# Editing a minibinder against LAMTOR5

The target is late endosomal/lysosomal adaptor and MAPK and MTOR activator 5 (LAMTOR5): MEKALERQLDETMNNPGVVGVLCADKQGLCLGARGTGERQTCGLITSLAETAQKLHPDESSSPVISIETDNMQILIKSKEGITTAVYKSST

The starting binder has 70 residues: MSEEEEKLIEEYKEKKFKVKIYKNGKPVKISKSKEKILKDFLKILIELLKALGYEVKDEIEDLKEKIIFN

Predicted starting complex, target first:
């Protein structure tokens, strides 16, 4: 169970441009973190995803939050009770 | 980068971030009836940005302009 999550985190880190990954459960508990993913922000990541779902409550798909800064992009989505944040370098 | 709307990019560069929300690969249009939910989202976003080391001095009103409405 935990080994499958660790493999998924490592695979995500192998994608081009990815510098961090953070995964949390529906209570905001950190399930895993890599690179620039800060474990103490799991509650914030989860709350963002839950609130974004309320902005468009139709259940056809979960929303993706894209936060773009001058040097980084943060992609946040939820699936099956797990919220994932992926941190990508802009370079 | 110069191929995009240069004026819009300059405004975002001054504030150093922009936020987009997508559903089914399309940007989400937020109606005014959901303004309370949007405020909650922006408050959490400010806390996340501060935790990531960004300097966020402006409150919720400035952030509303950075999220796609309609």
């Amino acid at each position: 169970m935990e080994k499958a999550l660790e493999r998924q985190l490592d695979e995500t880190m192998n994608n081009p441009g990815v510098v961090g990954v953070l995964c949390a459960d529906k209570q905001g508990l950190c399930l895993g973190a890599r690179g620039t993913g800060e474990r103490q922000t799991c509650g914030l990541i989860t709350s963002l995803a839950e609130t974004a779902q309320k902005l468009h409550p139709d259940e056809s798909s979960s929303p993706v939050i894209s936060i773009e800064t001058d040097n980084m992009q943060i992609l946040i989505k939820s699936k099956e009770g797990i919220t994932t944040a992926v941190y990508k370098s802009s370079t | 980068m110069s191929e995009e709307e240069e004026k819009l990019i300059e405004e975002y560069k001054e504030k150093k971030f922009k936020v987009k929300i997508y559903k089914n690969g399309k940007p989400v249009k937020i109606s005014k009836s959901k303004e309370k939910i949007l405020k909650d989202f922006l408050k959490i976003l400010i806390e996340l940005l501060k935790a990531l080391g960004y300097e966020v001095k402006d409150e919720i009103e400035d952030l509303k302009e950075k999220i796609i409405f309609n």

The target site combines a helical face (L44, L48, T51, L55), a loop (H56 to P63) and an exposed strand (V64 to T69). The binder pairs its second strand with that strand through backbone hydrogen bonds, while its first helix lays F41, I44, L45 and L48 against the neighbouring, largely nonpolar surface.

All structures and binding outcomes here are predictions from modelled complexes, not measurements. Each design edits the parent sequence, meaning the best binder so far, and is compared with it.

## 1. K16->I + K20->R + L38->M

With these edits, predicted binding holds steady, and the parent sequence stays. Binder position 16 only grazes the target either way. Position 20 bonds to target S66 through its backbone, which arginine supplies just as lysine does. M38 sits more loosely against target L55 than leucine did, at no evident cost.

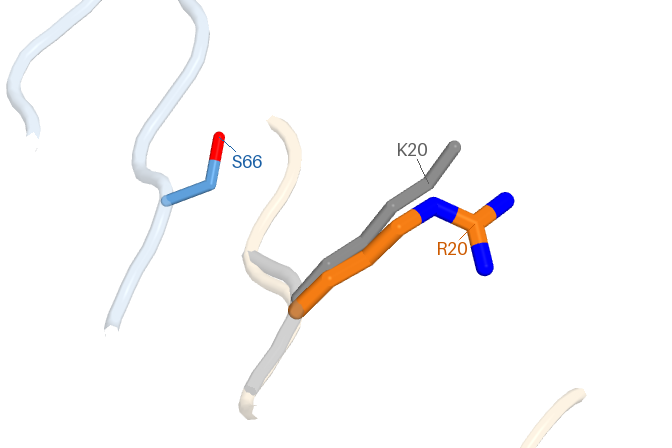
K20->R beside target S66, with the old side chain gray, the new one orange and target residues blue. The close-ups each come from a single predicted structure, whose polar contacts are dashed; only those that persist from model to model count as bonds in the text.

## 2. N24->L + V28->Y

This variant's affinity probably stays level with the parent sequence. Binder L24 cannot make asparagine's hydrogen bond to target S61. Y28 trades valine's packing on target H56 for packing on P57 and a hydrogen bond to the L55 backbone, while binder K23 rearranges its own bonds. Losses and gains around this loop may cancel.

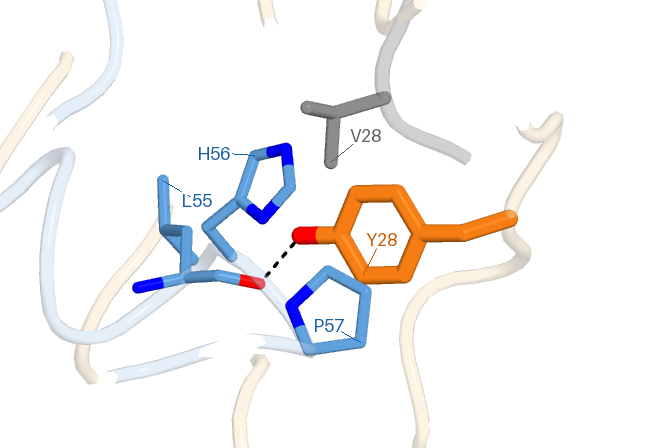
V28->Y near target L55, H56 and P57, with the old binder laid onto the new pose.

## 3. L38->R + F41->W + L45->I

Modelled with the target, this variant is seemingly a weaker binder, and it has no reliable pose. In the parent sequence, binder L38 packs on target L55, F41 on L48, T51, A52 and I65, and L45 on I67. Added charge, a larger ring or altered branching could each disturb this nonpolar cluster.

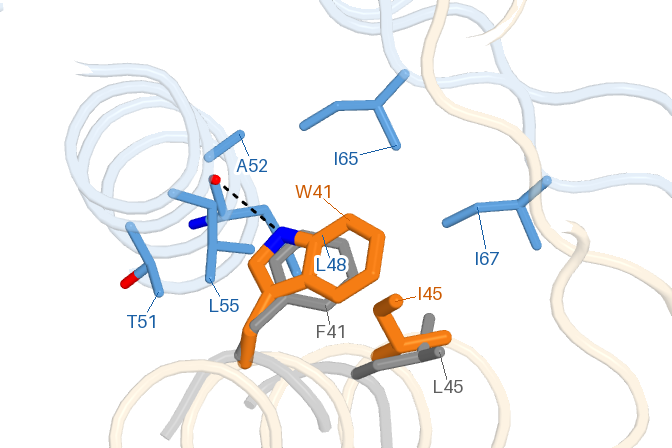
F41->W + L45->I among target L48, T51, A52, I65 and I67.

## 4. F17->Y + D40->P + L45->H

These edits leave the predicted hold on the target far looser, with the binder's placement uncertain. Proline at binder position 40 removes a backbone hydrogen-bond donor within the helix, and histidine brings polarity where L45 met target I67. Either is a plausible cause, though the ring that packed on target T69, binder F17, also changes.

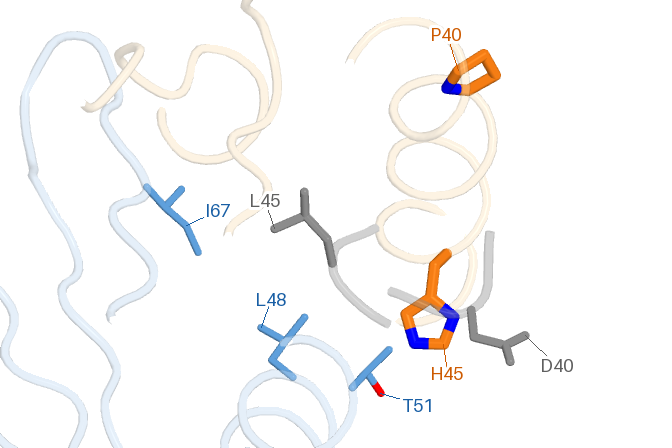
L45->H + D40->P near target L48, T51 and I67, with the variant laid onto the earlier pose.

## 5. K20->R + L48->P + L49->F

Affinity will probably fall sharply with this combination, which yields no dependable complex. K20->R was tolerated in design 1, so suspicion falls on the helix. Binder L48 packed on target T41, L44, I45 and L48, and proline shortens that reach while straining the backbone. F49 adds bulk where leucine only brushed target I67.

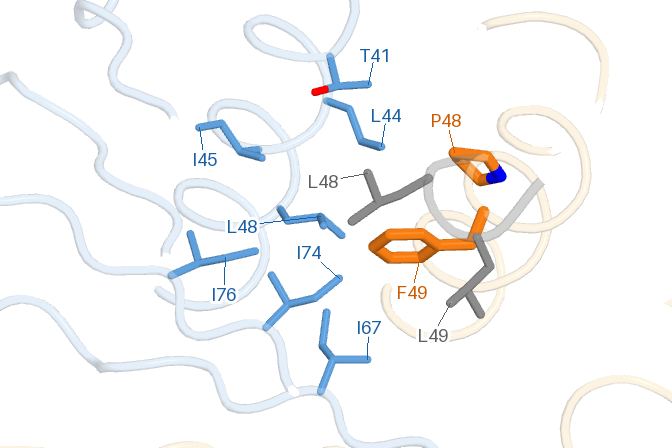
L48->P + L49->F near target T41, L44, I45, L48 and I67.

## 6. K34->F + F41->Y + Y54->Q

Predicted binding drops steeply, and the model cannot settle on a pose. Three binder contact points change together: K34 hydrogen-bonded to the target K54 backbone, F41 filled a mostly nonpolar patch, and Y54 hydrogen-bonded to target T69 and N71. Tyrosine's hydroxyl may fit poorly at 41, but its share of the loss is unknown.

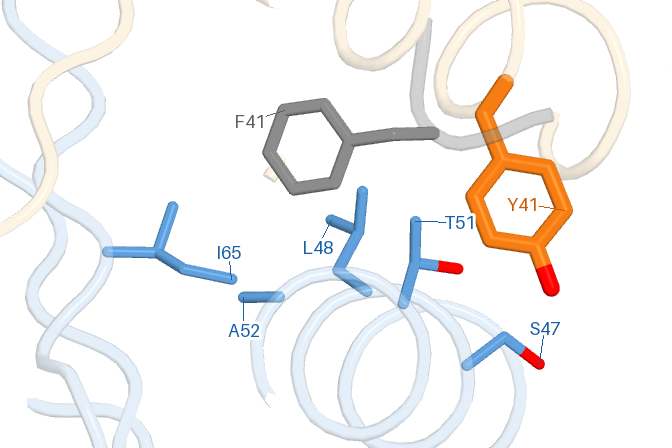
F41->Y beside target L48, T51, A52 and I65.

## 7. K34->M + F41->E

This variant's affinity probably sinks far below the parent sequence, again without a trustworthy pose. Methionine lacks the amine that binder K34 offered the target backbone. Glutamate at 41 would put a charge against target L48 and I65, and the cost of stripping away its water makes it the likelier culprit.

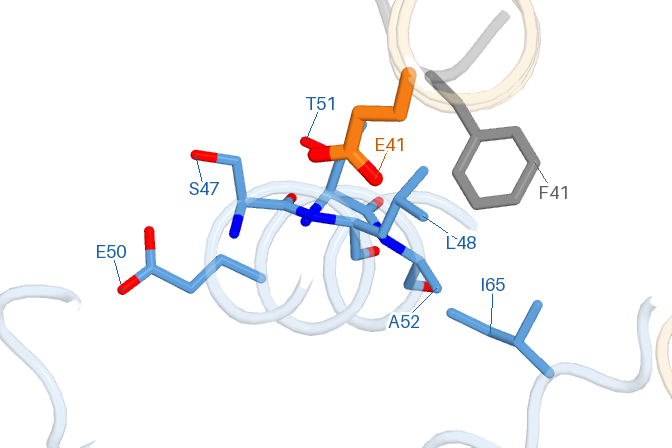
F41->E near target L48, A52 and I65, with the variant laid onto the earlier pose.

## 8. V19->I + K23->L + I60->A

In the modelled complex, this variant seems no different in binding strength, so it is not kept. Binder L23 replaces lysine's hydrogen bonds to the target loop with packing on L55, H56, P63 and I65. The binder strand slips by two residues, so that K20 pairs with target E68 and I19 leaves I67. Position 60 makes no lasting contact. The loop region apparently accepts nonpolar packing as well as hydrogen bonds.

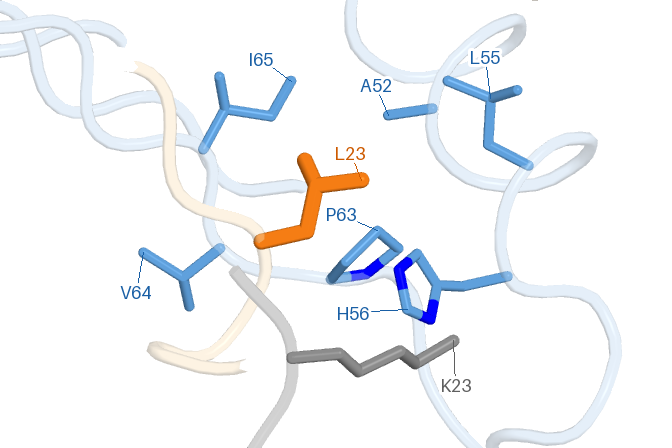
K23->L near target L55, H56, P63 and I65, with the old binder laid onto the new pose.

## 9. Y22->F + I44->V

These edits leave the predicted hold as it was. Binder position 22 pairs with target V64 through its backbone, which needs no hydroxyl. The smaller V44 still reaches target L44, S47 and L48. The parent sequence stands.

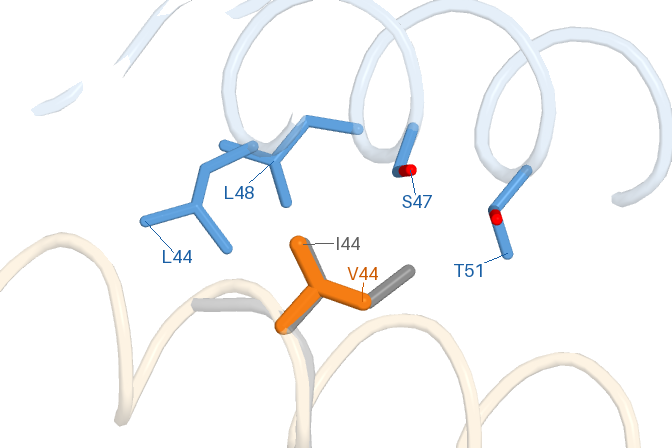
I44->V against target L44, S47 and L48.

## 10. K34->W + D40->N

With this pair, affinity will probably decrease. Binder W34 packs on target P57, giving up lysine's hydrogen bond to the K54 backbone and its packing on L55. Position 40 only skims target T51 before and after, so losing lysine's contacts is the more likely explanation.

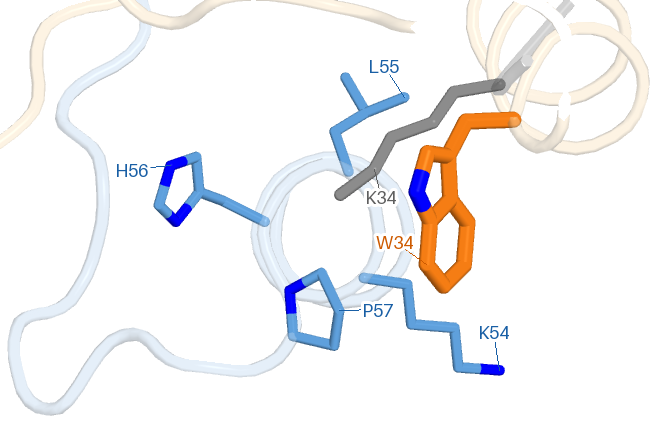
K34->W near target K54, L55, H56 and P57.

## 11. K18->R + I30->V

Binding is unchanged, according to the model. Binder R18 keeps the backbone pairing with target E68, and V30 still packs on target L55. Binder K23 loses its bonds to the target H56 and D58 backbones, as in design 2, suggesting that they contribute little.

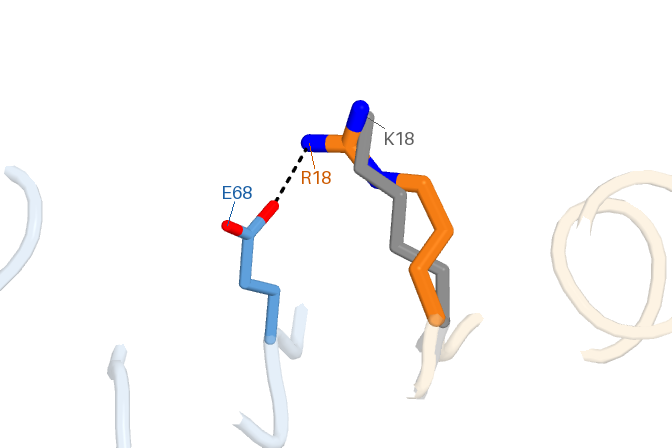
K18->R beside target E68.

## 12. F17->L + L38->M

Affinity probably remains level, leaving the starting binder as the parent sequence. Binder L17 packs on target T69 as phenylalanine did, so a ring seems unnecessary there. M38 again eases away from target L55 without an apparent penalty.

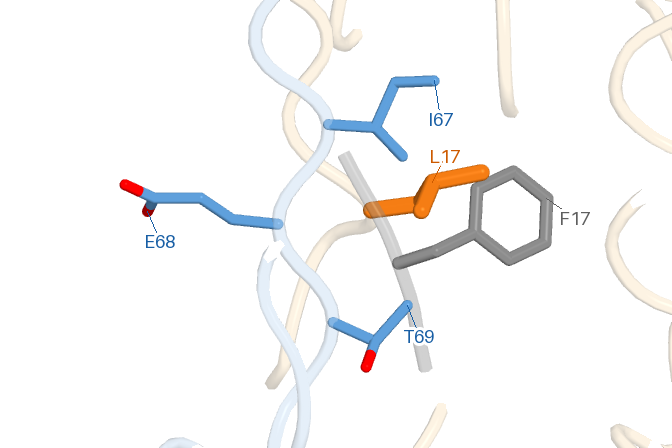
F17->L near target I67, E68 and T69.

## 13. E6->F + E10->I + K23->L

This variant is seemingly a far stronger binder in the model, and it becomes the parent sequence. The pose shifts, with the binder's first strand replacing its second along the target strand. Neither glutamate had a lasting contact. Now binder F6 packs on target L55, H56, P57 and P63, and I10 packs on I67. The backbones of binder F6, L8 and I10 pair with target V64, S66 and E68.

Binder L23 merely grazes target P57, and the same edit brought no gain in design 8. The likely explanation is that the nonpolar side chains at 6 and 10 suit the surface beside the target strand, although their contributions are not separated.

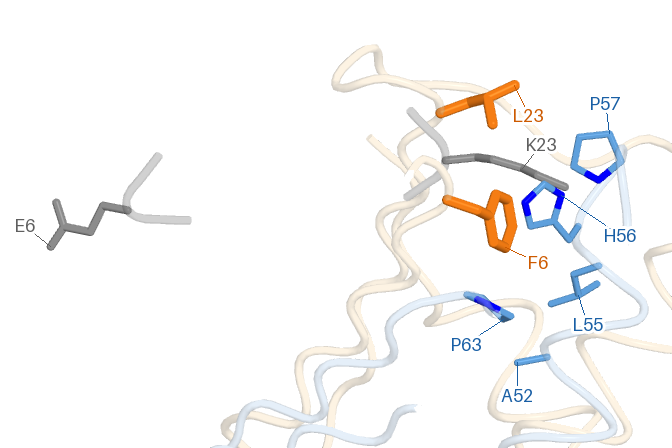
K23->L + E6->F near target L55, H56, P57 and P63, with the old binder laid onto the new pose.

## 14. E3->I + E4->I + F6->I

These edits loosen the predicted hold relative to the new parent sequence. The pairing slides: binder I4 takes over at target H56, P63 and V64, while I6 packs on A52 and P63 and pairs with V64 and S66. Binder I3 hardly engages. A new salt bridge from binder K7 to target E68 does not compensate, perhaps because isoleucine covers the loop less well than the F6 ring.

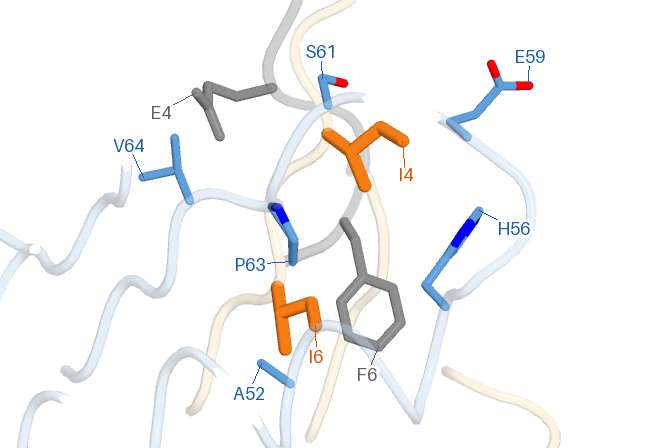
F6->I + E4->I near target A52, H56, P63 and V64, with the old binder laid onto the new pose.

## 15. K13->R + L48->M

Affinity will probably stay put, so neither edit is carried forward. Binder R13 exchanges lysine's packing on target T69 and D70 for a salt bridge to D70. M48 moves from target T41 and I45 toward L48, I74 and I76. This nonpolar patch seems to accommodate either flexible methionine or leucine.

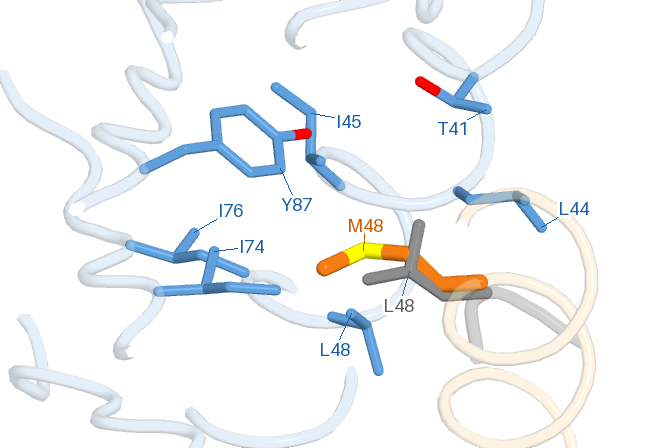
L48->M among target T41, I45, L48, I74 and I76.

## 16. L8->V + I10->F + L45->E

Computed binding drops heavily. Binder V8 and F10 keep their backbone pairing, although F10 packs on target I65 instead of I67. Binder E45 loses leucine's contact with target L48 and places a carboxylate against I67. That poorly matched charge may explain the loss, but the bulkier residue at 10 could contribute.

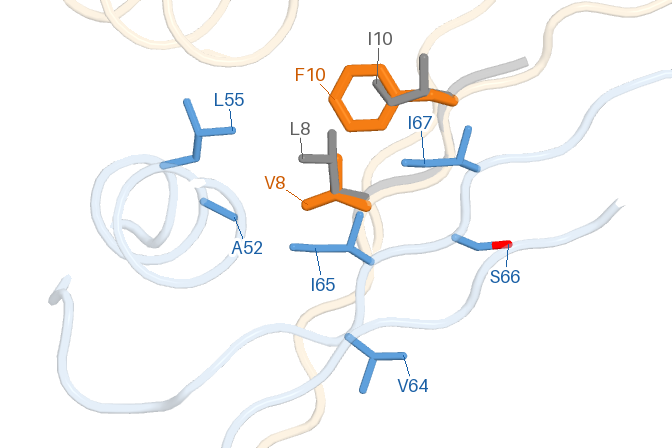
I10->F + L8->V near target V64, I65, S66 and I67.

## 17. F6->I + I10->E + Y54->F

This variant's affinity probably falls far below the parent sequence. Binder positions 6 and 10 lose contact, and the pose shifts back to pairing through the second strand. Binder F54 still packs on target T69 but cannot make tyrosine's hydrogen bonds to T69 and N71. The switch supports the idea that side chains at 6 and 10 hold the first strand in place.

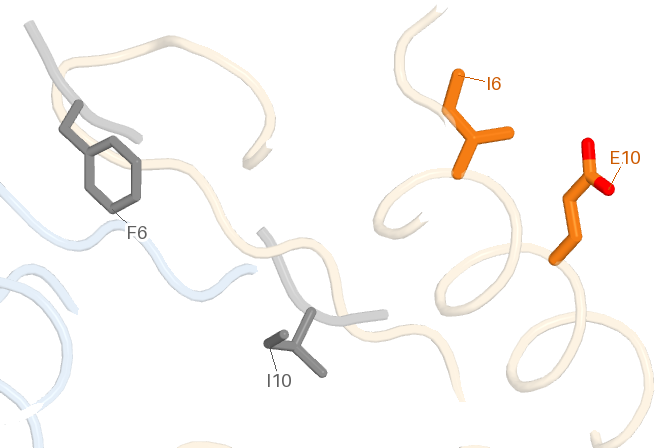
F6->I + I10->E, with the old binder laid onto the new pose and no target residue close enough to draw.

## 18. L42->F + V56->P

Modelled in complex, this variant is seemingly a stronger binder, and it becomes the parent sequence. Neither binder position has a lasting target contact, before or after. Elsewhere, binder K7 gains packing on target V64, while F6 and I9 shed some contacts. These changes do not explain the gain. Better internal packing or a stiffer loop is possible, but speculative.

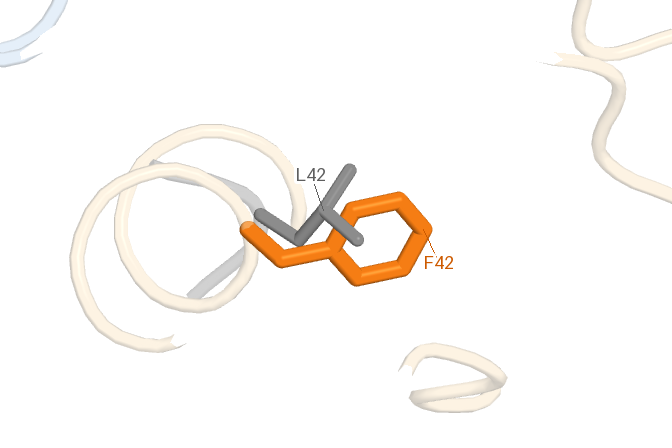
L42->F, with no target residue close enough to draw.

## 19. S2->T + K13->V + L48->K

These edits leave the predicted hold far looser. Binder K48 hydrogen-bonds to target T41 and Y87 and packs on L44, but loses leucine's contact with I45. Binder V13 gives up lysine's packing on target E68 and T69, and position 2 stays out of contact. The pose shifts, pulling binder F6 off the target loop and bringing back the second strand. A charge at 48 may be the trigger, though the edit at 13 could matter too.

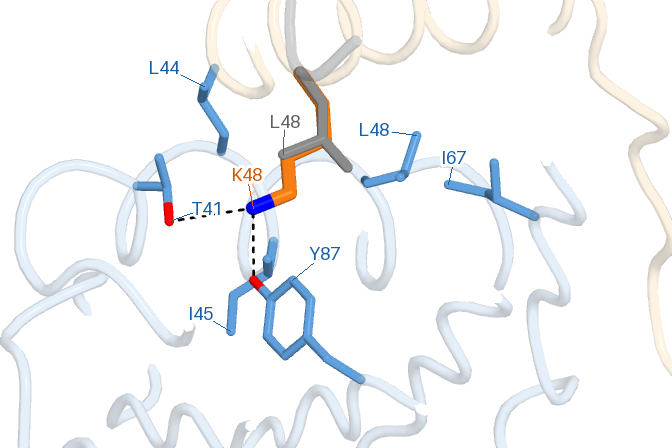
L48->K among target T41, L44, I45, L48 and Y87.

## The final binder

Design 18 is the best overall, carrying E6->F + E10->I + K23->L + L42->F + V56->P. It is predicted to bind far better than the starting binder, with a confidently modelled interface.

Final sequence: MSEEEFKLIIEYKEKKFKVKIYLNGKPVKISKSKEKILKDFFKILIELLKALGYEPKDEIEDLKEKIIFN

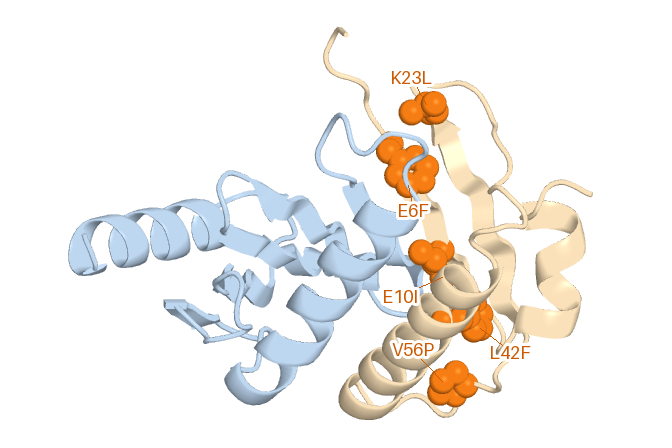
The whole final complex, with the target pale blue, the binder pale orange and side chains that differ from the start as orange spheres.

## What this target wants

The predictions favor a binder strand that pairs with target V64, S66 and E68 and carries nonpolar side chains alongside: an aromatic ring at binder position 6 against target L55, H56 and P63, and isoleucine at 10 against I67.

They also favor a nonpolar face on the binder helix, with F41 against target L48, T51, A52 and I65, L45 against I67, isoleucine or valine at 44, and leucine or methionine at 48. At the margins, binder K34 and Y54 supply hydrogen bonds that appear worth keeping. F42 and P56 help as a pair, for reasons the contacts leave open.

The changes to avoid are prolines within that helix, charges at binder positions 10, 41, 45 or 48, and loss of the ring at 6. Each appears only alongside other edits, so these cautions are inferences. Conservative swaps that preserve the same contacts are generally predicted to change little.